# Designing a minibinder for a DUF1573 domain protein

The starting design is a 64-residue minibinder that lays two helices across the strands and neighbouring loops of its target, a DUF1573 domain-containing protein from Flavobacteriaceae.

Target sequence: MAKLIFKVTFLVIIFSTIHSCKKETKEIEEEFKEQIYSELSIENQDYDFGLISVNDTVLYTYHIKNISEEPLKITRIISNCDCIEINFDKQSLQKNQILDISTKFIATKDKIGSINNLMLIECNIEKGVAVLSMSGYISEIKK

Starting design: DKSNQYRNRIIRRIIEMLADFLSYLIREVKRAKKKGKKKIVKILKKIIRKLKVIMRLLVKMSGQ

In silico complex, binder last:
Amino acid sequence: MAKLIFKVTFLVIIFSTIHSCKKETKEIEEEFKEQIYSELSIENQDYDFGLISVNDTVLYTYHIKNISEEPLKITRIISNCDCIEINFDKQSLQKNQILDISTKFIATKDKIGSINNLMLIECNIEKGVAVLSMSGYISEIKK
Amino acid sequence: DKSNQYRNRIIRRIIEMLADFLSYLIREVKRAKKKGKKKIVKILKKIIRKLKVIMRLLVKMSGQ
Repeated sequence: MAKLIFKVTFLVIIFSTIHSCKKETKEIEEEFKEQIYSELSIENQDYDFGLISVNDTVLYTYHIKNISEEPLKITRIISNCDCIEINFDKQSLQKNQILDISTKFIATKDKIGSINNLMLIECNIEKGVAVLSMSGYISEIKK
Repeated sequence: DKSNQYRNRIIRRIIEMLADFLSYLIREVKRAKKKGKKKIVKILKKIIRKLKVIMRLLVKMSGQ
């Protein structure tokens, strides 16, 4: 009886996620028709903010360039924690167009020490993803 | 602290290896399409989709 309840619960969760992703489902179906891949360039994808104090704010903007003829389409940008605010204003780049990815990270007390934050850009490149990083050290000592 | 920074460098390396493997699988999809092997194409596309999910999960794990 517990196995049947688990199977039914699992199916309901899967069904709910499918309904929630209706817009994303349409994009996936279009992608499956003919896969033409773009190519990107990032000059400074690994940002080192150095040594900062608790409650300091880190602001940094990554620049993503489409270096191919095929339009670059951004599916999503995610980070390793909700402590990083990510803002970007376009999801399609023509040849030589640049996307600015603005990031804000607040050095809260629970993050004292060495930091290596990762972010993932999912897009229509042959590797499927590009990785951004933000690293440094948060000092316990307030000034 | 050193362990967390070291762990996240490993996680990033794993993501990069999975992305290289995804590029390989995309080439295998093209080859299977040319040979008319529809079952293999379907399986490979499912694996590609799962690899993308795994890479997203790895990024989230690096924040723990």

On the binder's first helix, Arg12 forms a salt bridge with target Asp46, while Ala19, Asp20 and Ser23 gather around target Lys127. On its second helix, Met55, Arg56, Val59 and Ser62 cover a patch that includes target Ile78, Leu118, Leu120 and Val129. All structures here are computed, and every outcome comes from comparing predicted interfaces, with nothing measured. Each variant is built from and judged against the best design so far, called the working design.

1. What happens when Met55→Lys and Arg56→Phe are made together on the binder's second helix? Predicted binding is greatly reduced. Met55 rests on target Val129, and Arg56 lies against target Arg76 and Ile78 while forming a salt bridge with target Glu122. The variant cannot be placed reliably, so its contacts are unknown. Putting a charge on a hydrophobic spot and removing a salt bridge could both be costly, but their effects cannot be separated.

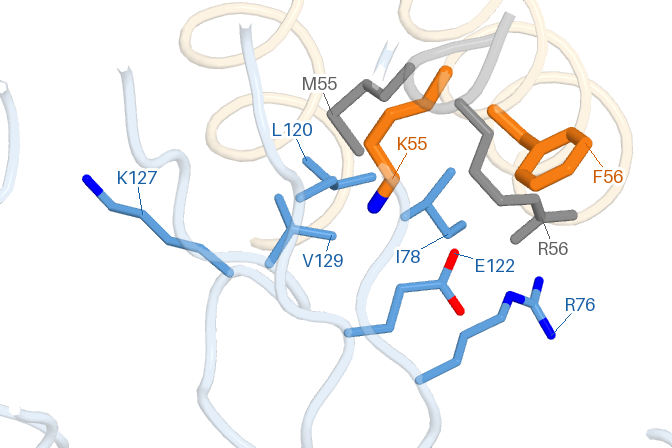
Arg56→Phe and Met55→Lys, with old side chains in gray, new ones in orange, and target residues including Arg76, Ile78, Glu122 and Val129 in blue. Only one of the repeated predictions is pictured each time, with dashes for its possible hydrogen bonds; the discussion ignores those that don't recur across predictions.

2. How does a charge reversal on the first helix, Asp20→Lys, fare? It ranks far lower. Asp20 pairs with Lys127 in a target loop, whereas the new lysine finds no lasting partner. The likely cause is that an attraction has been traded for repulsion between two positive side chains.

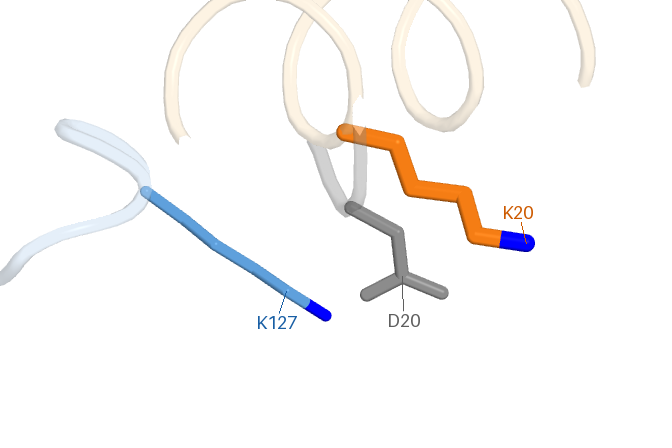
Asp20→Lys beside target Lys127.

3. Does adding a methyl group near the end of the second helix, with Ser62→Thr, matter? The modelled interaction gets much weaker. Like serine, threonine touches target Leu118, and it adds hydrogen bonds to target Asn80, but the binder shifts position. The branched side chain may not fit the original arrangement, and extra hydrogen bonds need not mean a better interface.

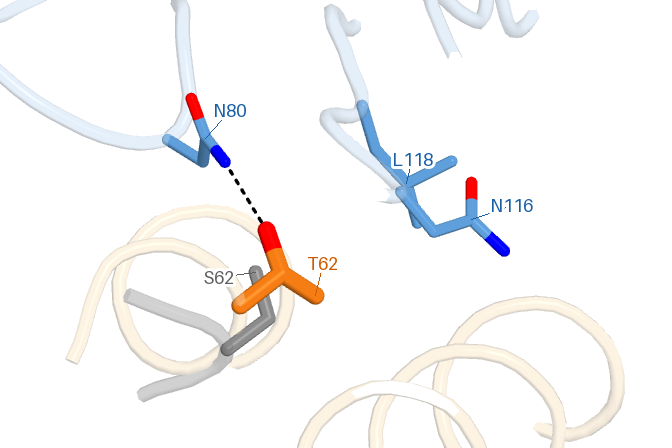
Ser62→Thr with target Asn80, Asn116 and Leu118.

4. What does Arg56→Tyr do on its own? It is predicted to be very harmful. No dependable placement emerges for the variant. Tyrosine can form hydrogen bonds, but it lacks the charge that arginine offers target Glu122. Both variants with a ring here fare badly, suggesting that the site prefers a flexible, positive side chain despite the like charge of target Arg76 nearby.

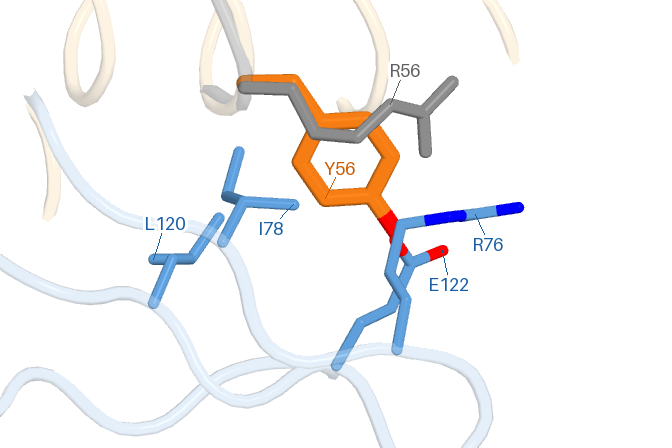
Arg56→Tyr among target Arg76, Ile78, Leu120 and Glu122.

5. What comes of one modest swap on each helix, Ser23→Ala and Met55→Leu? The pair underperforms badly in silico. The new residues keep the old partners, target Lys127 and Val129 respectively. Elsewhere, binder Arg56 moves from target Arg76 toward Glu122, binder Asn8 loses its hydrogen bond to the backbone of target Asn116, and binder Val59 leaves target Ile78. Small changes may unsettle distant contacts, though neither swap can be singled out.

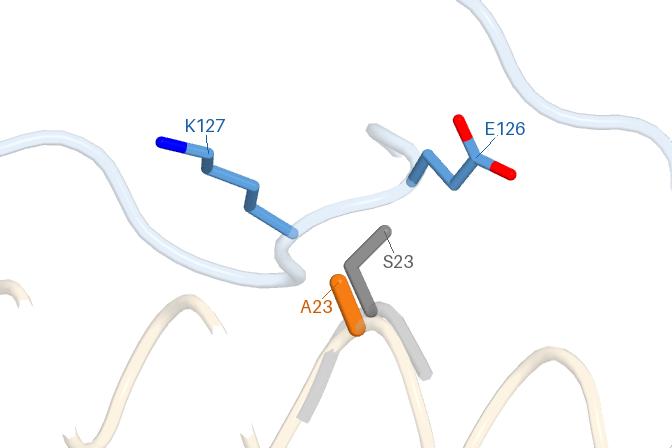
Ser23→Ala next to target Glu126 and Lys127.

6. How does the first helix respond to Arg12→Phe? Predicted binding drops sharply. Arg12 does several jobs on the target, pairing with Asp46, lying across Leu118 and Val131, and hydrogen bonding to Ser133. The variant has no trustworthy bound structure. A ring might cover the hydrophobic residues, but it cannot complement the acid, which probably contributes to the loss.

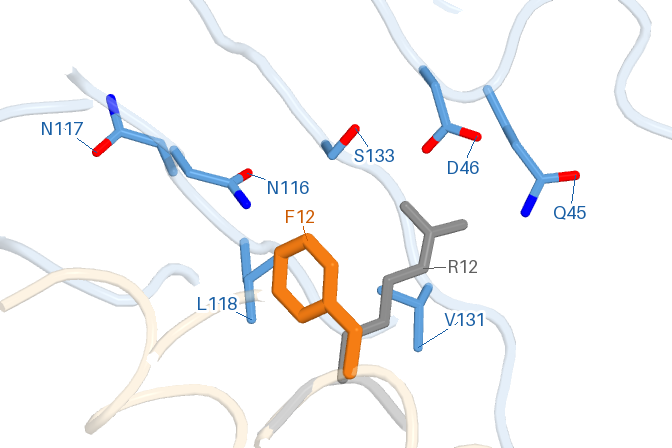
Arg12→Phe with target residues including Asp46, Leu118, Val131 and Ser133.

7. What if Lys52→Glu reverses a charge on the second helix? The variant ranks far below the working design. The salt bridge from Lys52 to target Glu31 disappears, and glutamate makes no stable contact in its place. Binder Arg56 again leans away from target Arg76 toward Glu122. A negative charge is plausibly unwelcome near these target glutamates.

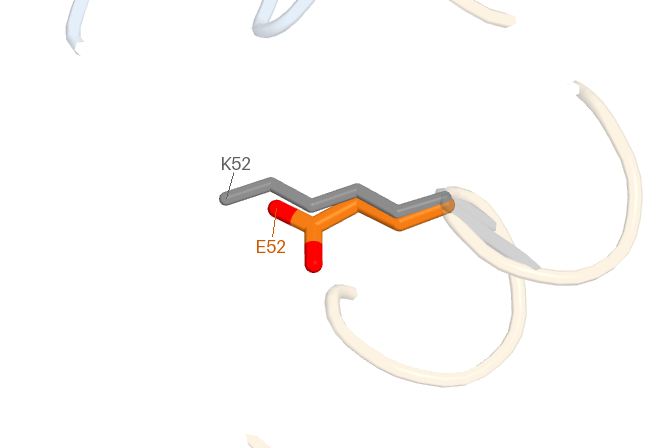
Lys52→Glu on the binder.

8. What is the effect of Leu22→His on the first helix? Predicted binding is improved, and this variant becomes the working design. Leucine only grazes the target loop from Glu126 to Gly128, whereas histidine hydrogen bonds to the backbone of target Glu126 and settles against target Lys127 and Gly128. Binder Ser23 also moves its packing from target Lys127 to Glu126 and gains hydrogen bonds to that backbone. A polar ring seems to suit the loop's backbone groups, to which a leucine side chain cannot hydrogen bond.

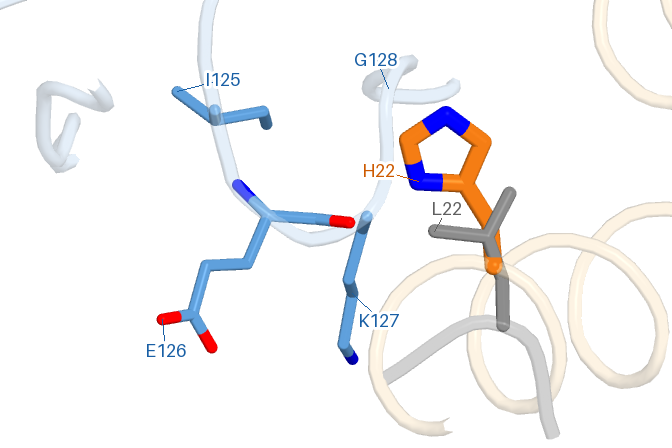
Leu22→His alongside target Ile125, Glu126, Lys127 and Gly128.

9. Where do Ala19→Tyr on the first helix and Lys39→His on the second take the design? The modelled interaction becomes far weaker. Tyr19 still touches target Lys127, as alanine does, but binder Asp20 loses its salt bridge to that lysine and binder Ser23 loses part of its hold on the loop. Position 39 has no persistent target contact in either form. Crowding by tyrosine is the likelier explanation, although the swap is not tested alone.

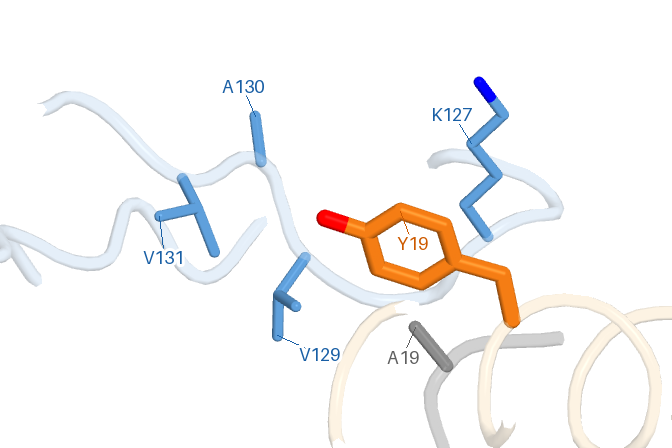
Ala19→Tyr near target Lys127, Val129, Ala130 and Val131.

10. Does Lys30→Ile, farther along the first helix, make a difference? Predicted binding is essentially unchanged, and the working design keeps lysine. Lys30 forms a salt bridge with target Glu126, while isoleucine has no regular partner. This bridge apparently adds little, as is common for charge pairs that compete with water.

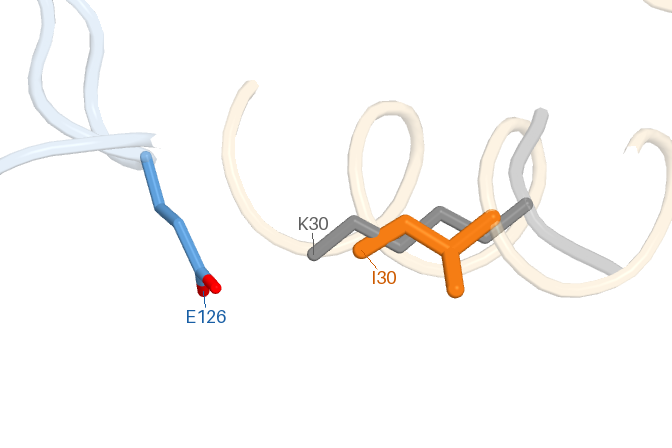
Lys30→Ile with target Glu126.

11. What about a branched side chain on the second helix, with Met55→Ile? The swap is predicted to be harmless, but brings no gain and is not kept. Isoleucine preserves the contact with target Val129 and also reaches target Leu120, while binder Arg56 stops touching target Arg76. The patch appears to accept more than one hydrophobic shape.

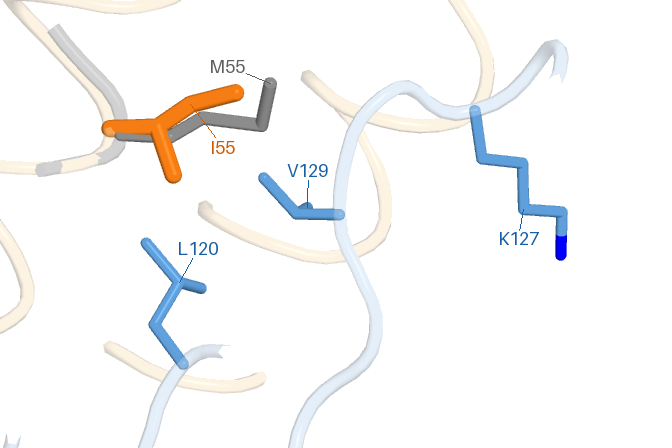
Methionine-to-isoleucine swap Met55→Ile near target Leu120, Lys127 and Val129.

12. How do Arg9→His and His22→Gly, both on the first helix, perform together? They rank lower. Either residue at position 9 merely brushes target Asn116. Glycine gives up the hydrogen bond and packing that His22 supplies to the target loop, and the binder shifts. Its Ser23 trades bonds to the loop backbone for one to the side chain of target Glu126, and its Ile48 meets target Phe32. This fits a useful role for His22, though the other swap may contribute.

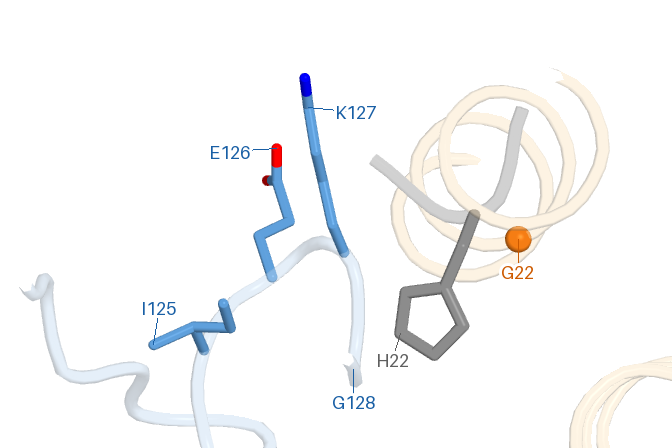
His22→Gly beside target Ile125, Glu126, Lys127 and Gly128.

13. What follows from combining Ala19→Val and Ser23→Asp on the same helix? Predicted binding is severely reduced. In the working design, Ala19 sits against target Lys127 and Ser23 hydrogen bonds to the backbone of target Glu126 and Lys127. The variant yields no reliable complex to inspect. Valine may crowd the loop, aspartate may repel target Glu126, or both.

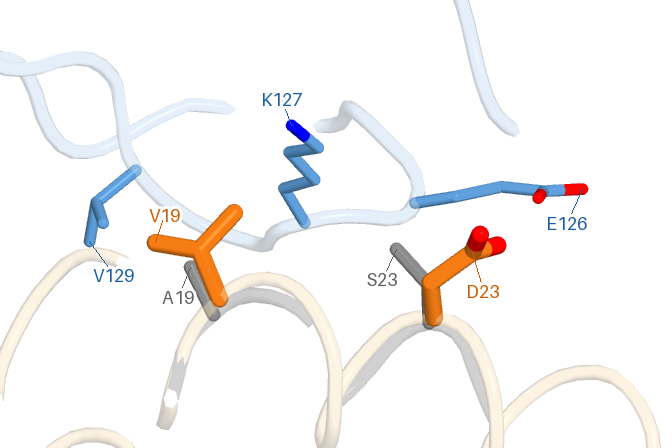
Ser23→Asp and Ala19→Val with target Glu126, Lys127 and Val129.

14. What results from Ile26→Val on the first helix with Lys52→Leu on the second? The variant outperforms the working design in silico, and both swaps are carried forward. Valine keeps isoleucine's contacts with target Tyr37 and Glu126. Lys52 by now only skims target Glu122, while leucine fits against that residue and target Gly128. The added packing could explain the gain, but neither swap is isolated. Position 52 evidently can do without a positive charge, even though glutamate fares poorly there.

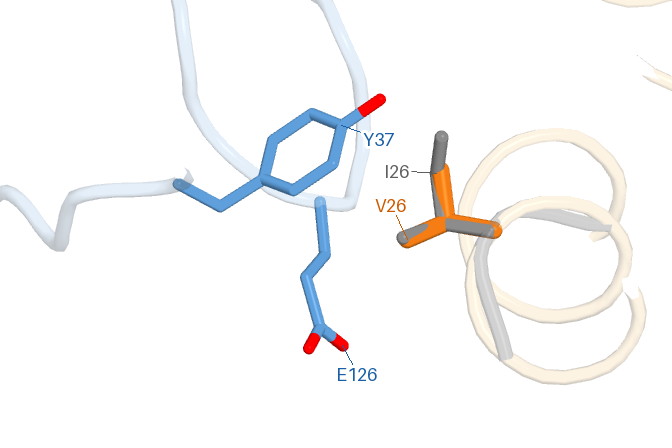
Ile26→Val next to target Tyr37 and Glu126.

15. Does trimming the start of the first helix with Gln5→Ala have an effect? The variant ranks about level, so glutamine stays. Alanine still touches target Ser114 but loses the hydrogen bond to it. Binder Asn4 gains a hydrogen bond to the backbone of target Asn116 and binder Asn8 reaches target Leu118, while binder Ser62 loses a bond to target Asn80. These gains and losses may roughly cancel.

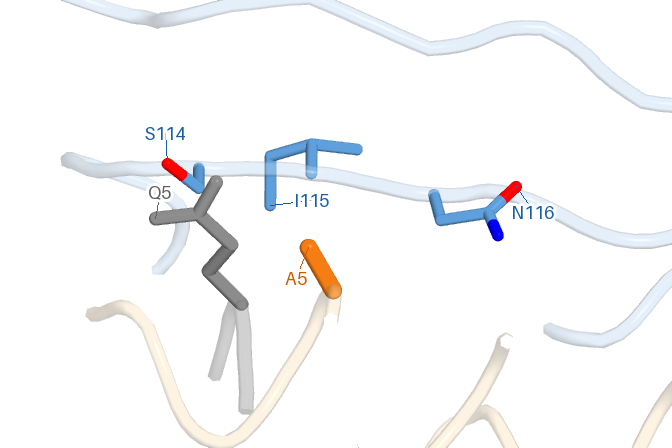
Gln5→Ala with target Ser114, Ile115 and Asn116.

16. How do Arg12→Lys on the first helix and Lys45→Gln on the second fare? The modelled interaction is about as strong as before, and neither swap is adopted. Lys12 retains the salt bridge to target Asp46 and the packing on target Leu118 and Val131, though not the hydrogen bond to target Ser133. Binder Ile15 also comes to touch target Val131. Gln45 loses lysine's contact with target Phe32, with no evident net cost.

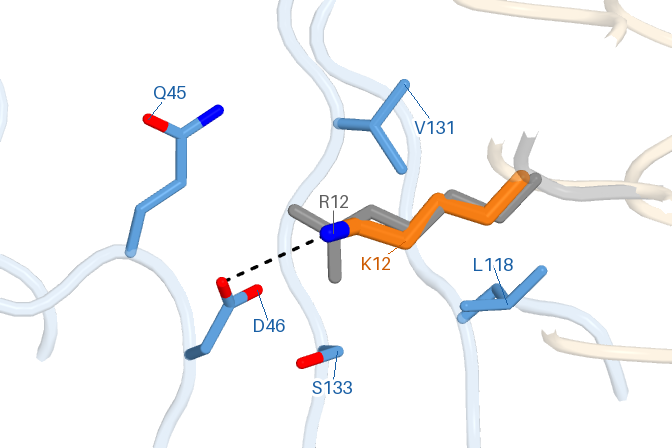
Arg12→Lys among target Gln45, Asp46, Leu118, Val131 and Ser133.

17. What do Asp1→Glu at the binder's tip and Arg49→Gln on its second helix change? Predicted binding holds roughly steady, and the working design stays as it is. The faint contact of Asp1 with target Ser114 goes, as do the packing of Arg49 on target Phe32 and the hydrogen bond from binder Gln5 to target Ser114. These outlying contacts seem to carry little weight.

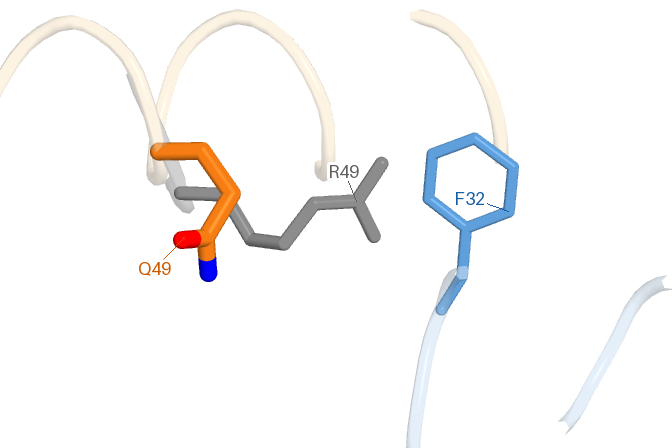
Arg49→Gln beside target Phe32.

18. What does Arg12→Lys do alone? It is predicted to be harmless, with no advantage, so arginine remains. Lysine again pairs with target Asp46 and lies on target Leu118 and Val131, touching target Ser133 without the hydrogen bond. Binder Ile15 again reaches target Val131. Set beside the phenylalanine variant, this suggests that a positive charge on a long, flexible stem matters more than that hydrogen bond.

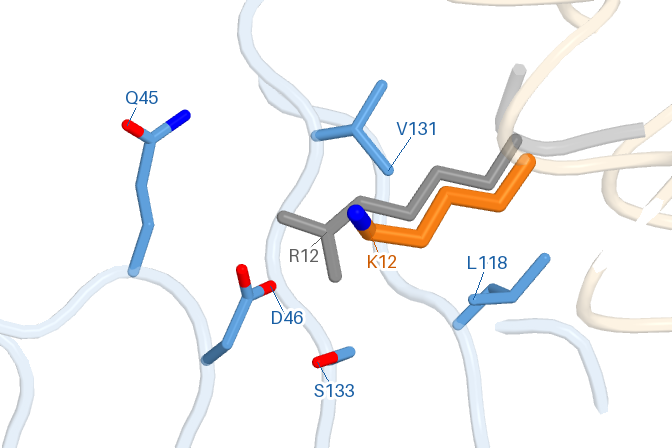
Arg12→Lys with target Gln45, Asp46, Leu118, Val131 and Ser133.

The best design overall is variant 14, which carries Leu22→His, Ile26→Val and Lys52→Leu. It ranks far higher than the starting design, and its interface is predicted with confidence.

Final design: DKSNQYRNRIIRRIIEMLADFHSYLVREVKRAKKKGKKKIVKILKKIIRKLLVIMRLLVKMSGQ

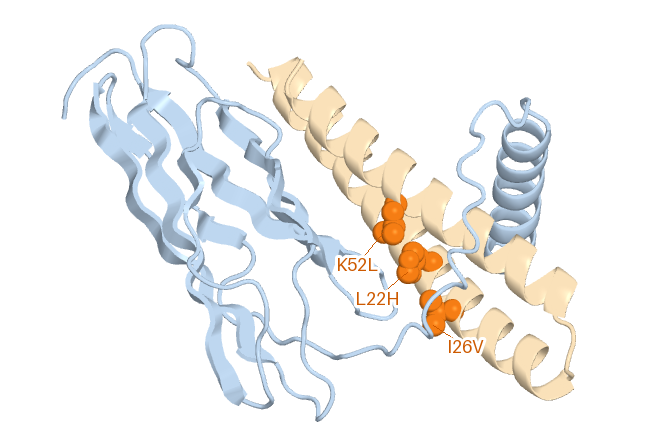
The whole final complex, with the target in pale blue, the binder in pale orange and side chains that differ from the start as orange spheres.

On the binder's first helix, the predictions favor a long, positive side chain at position 12, arginine or lysine, facing target Asp46, and aspartate at position 20 facing target Lys127. They also favor histidine at position 22 to hydrogen bond with the target loop's backbone. The small Ala19 and Ser23 beside it are best retained, although that evidence comes from paired swaps.

On the second helix, the predictions favor methionine or isoleucine at position 55 over target Val129, arginine at 56 beside target Glu122, and serine at 62. Leucine at 52 is favored in combination with valine at 26. Binder Val59 sits on target Ile78 and Leu120, but is never varied. The contacts of binder positions 1, 5, 30, 45 and 49 appear more forgiving.

The swaps to avoid, by these predictions, are phenylalanine at 12, an aromatic ring at 56, charge reversal at 20 or 52, threonine at 62 and, probably, added bulk at 19.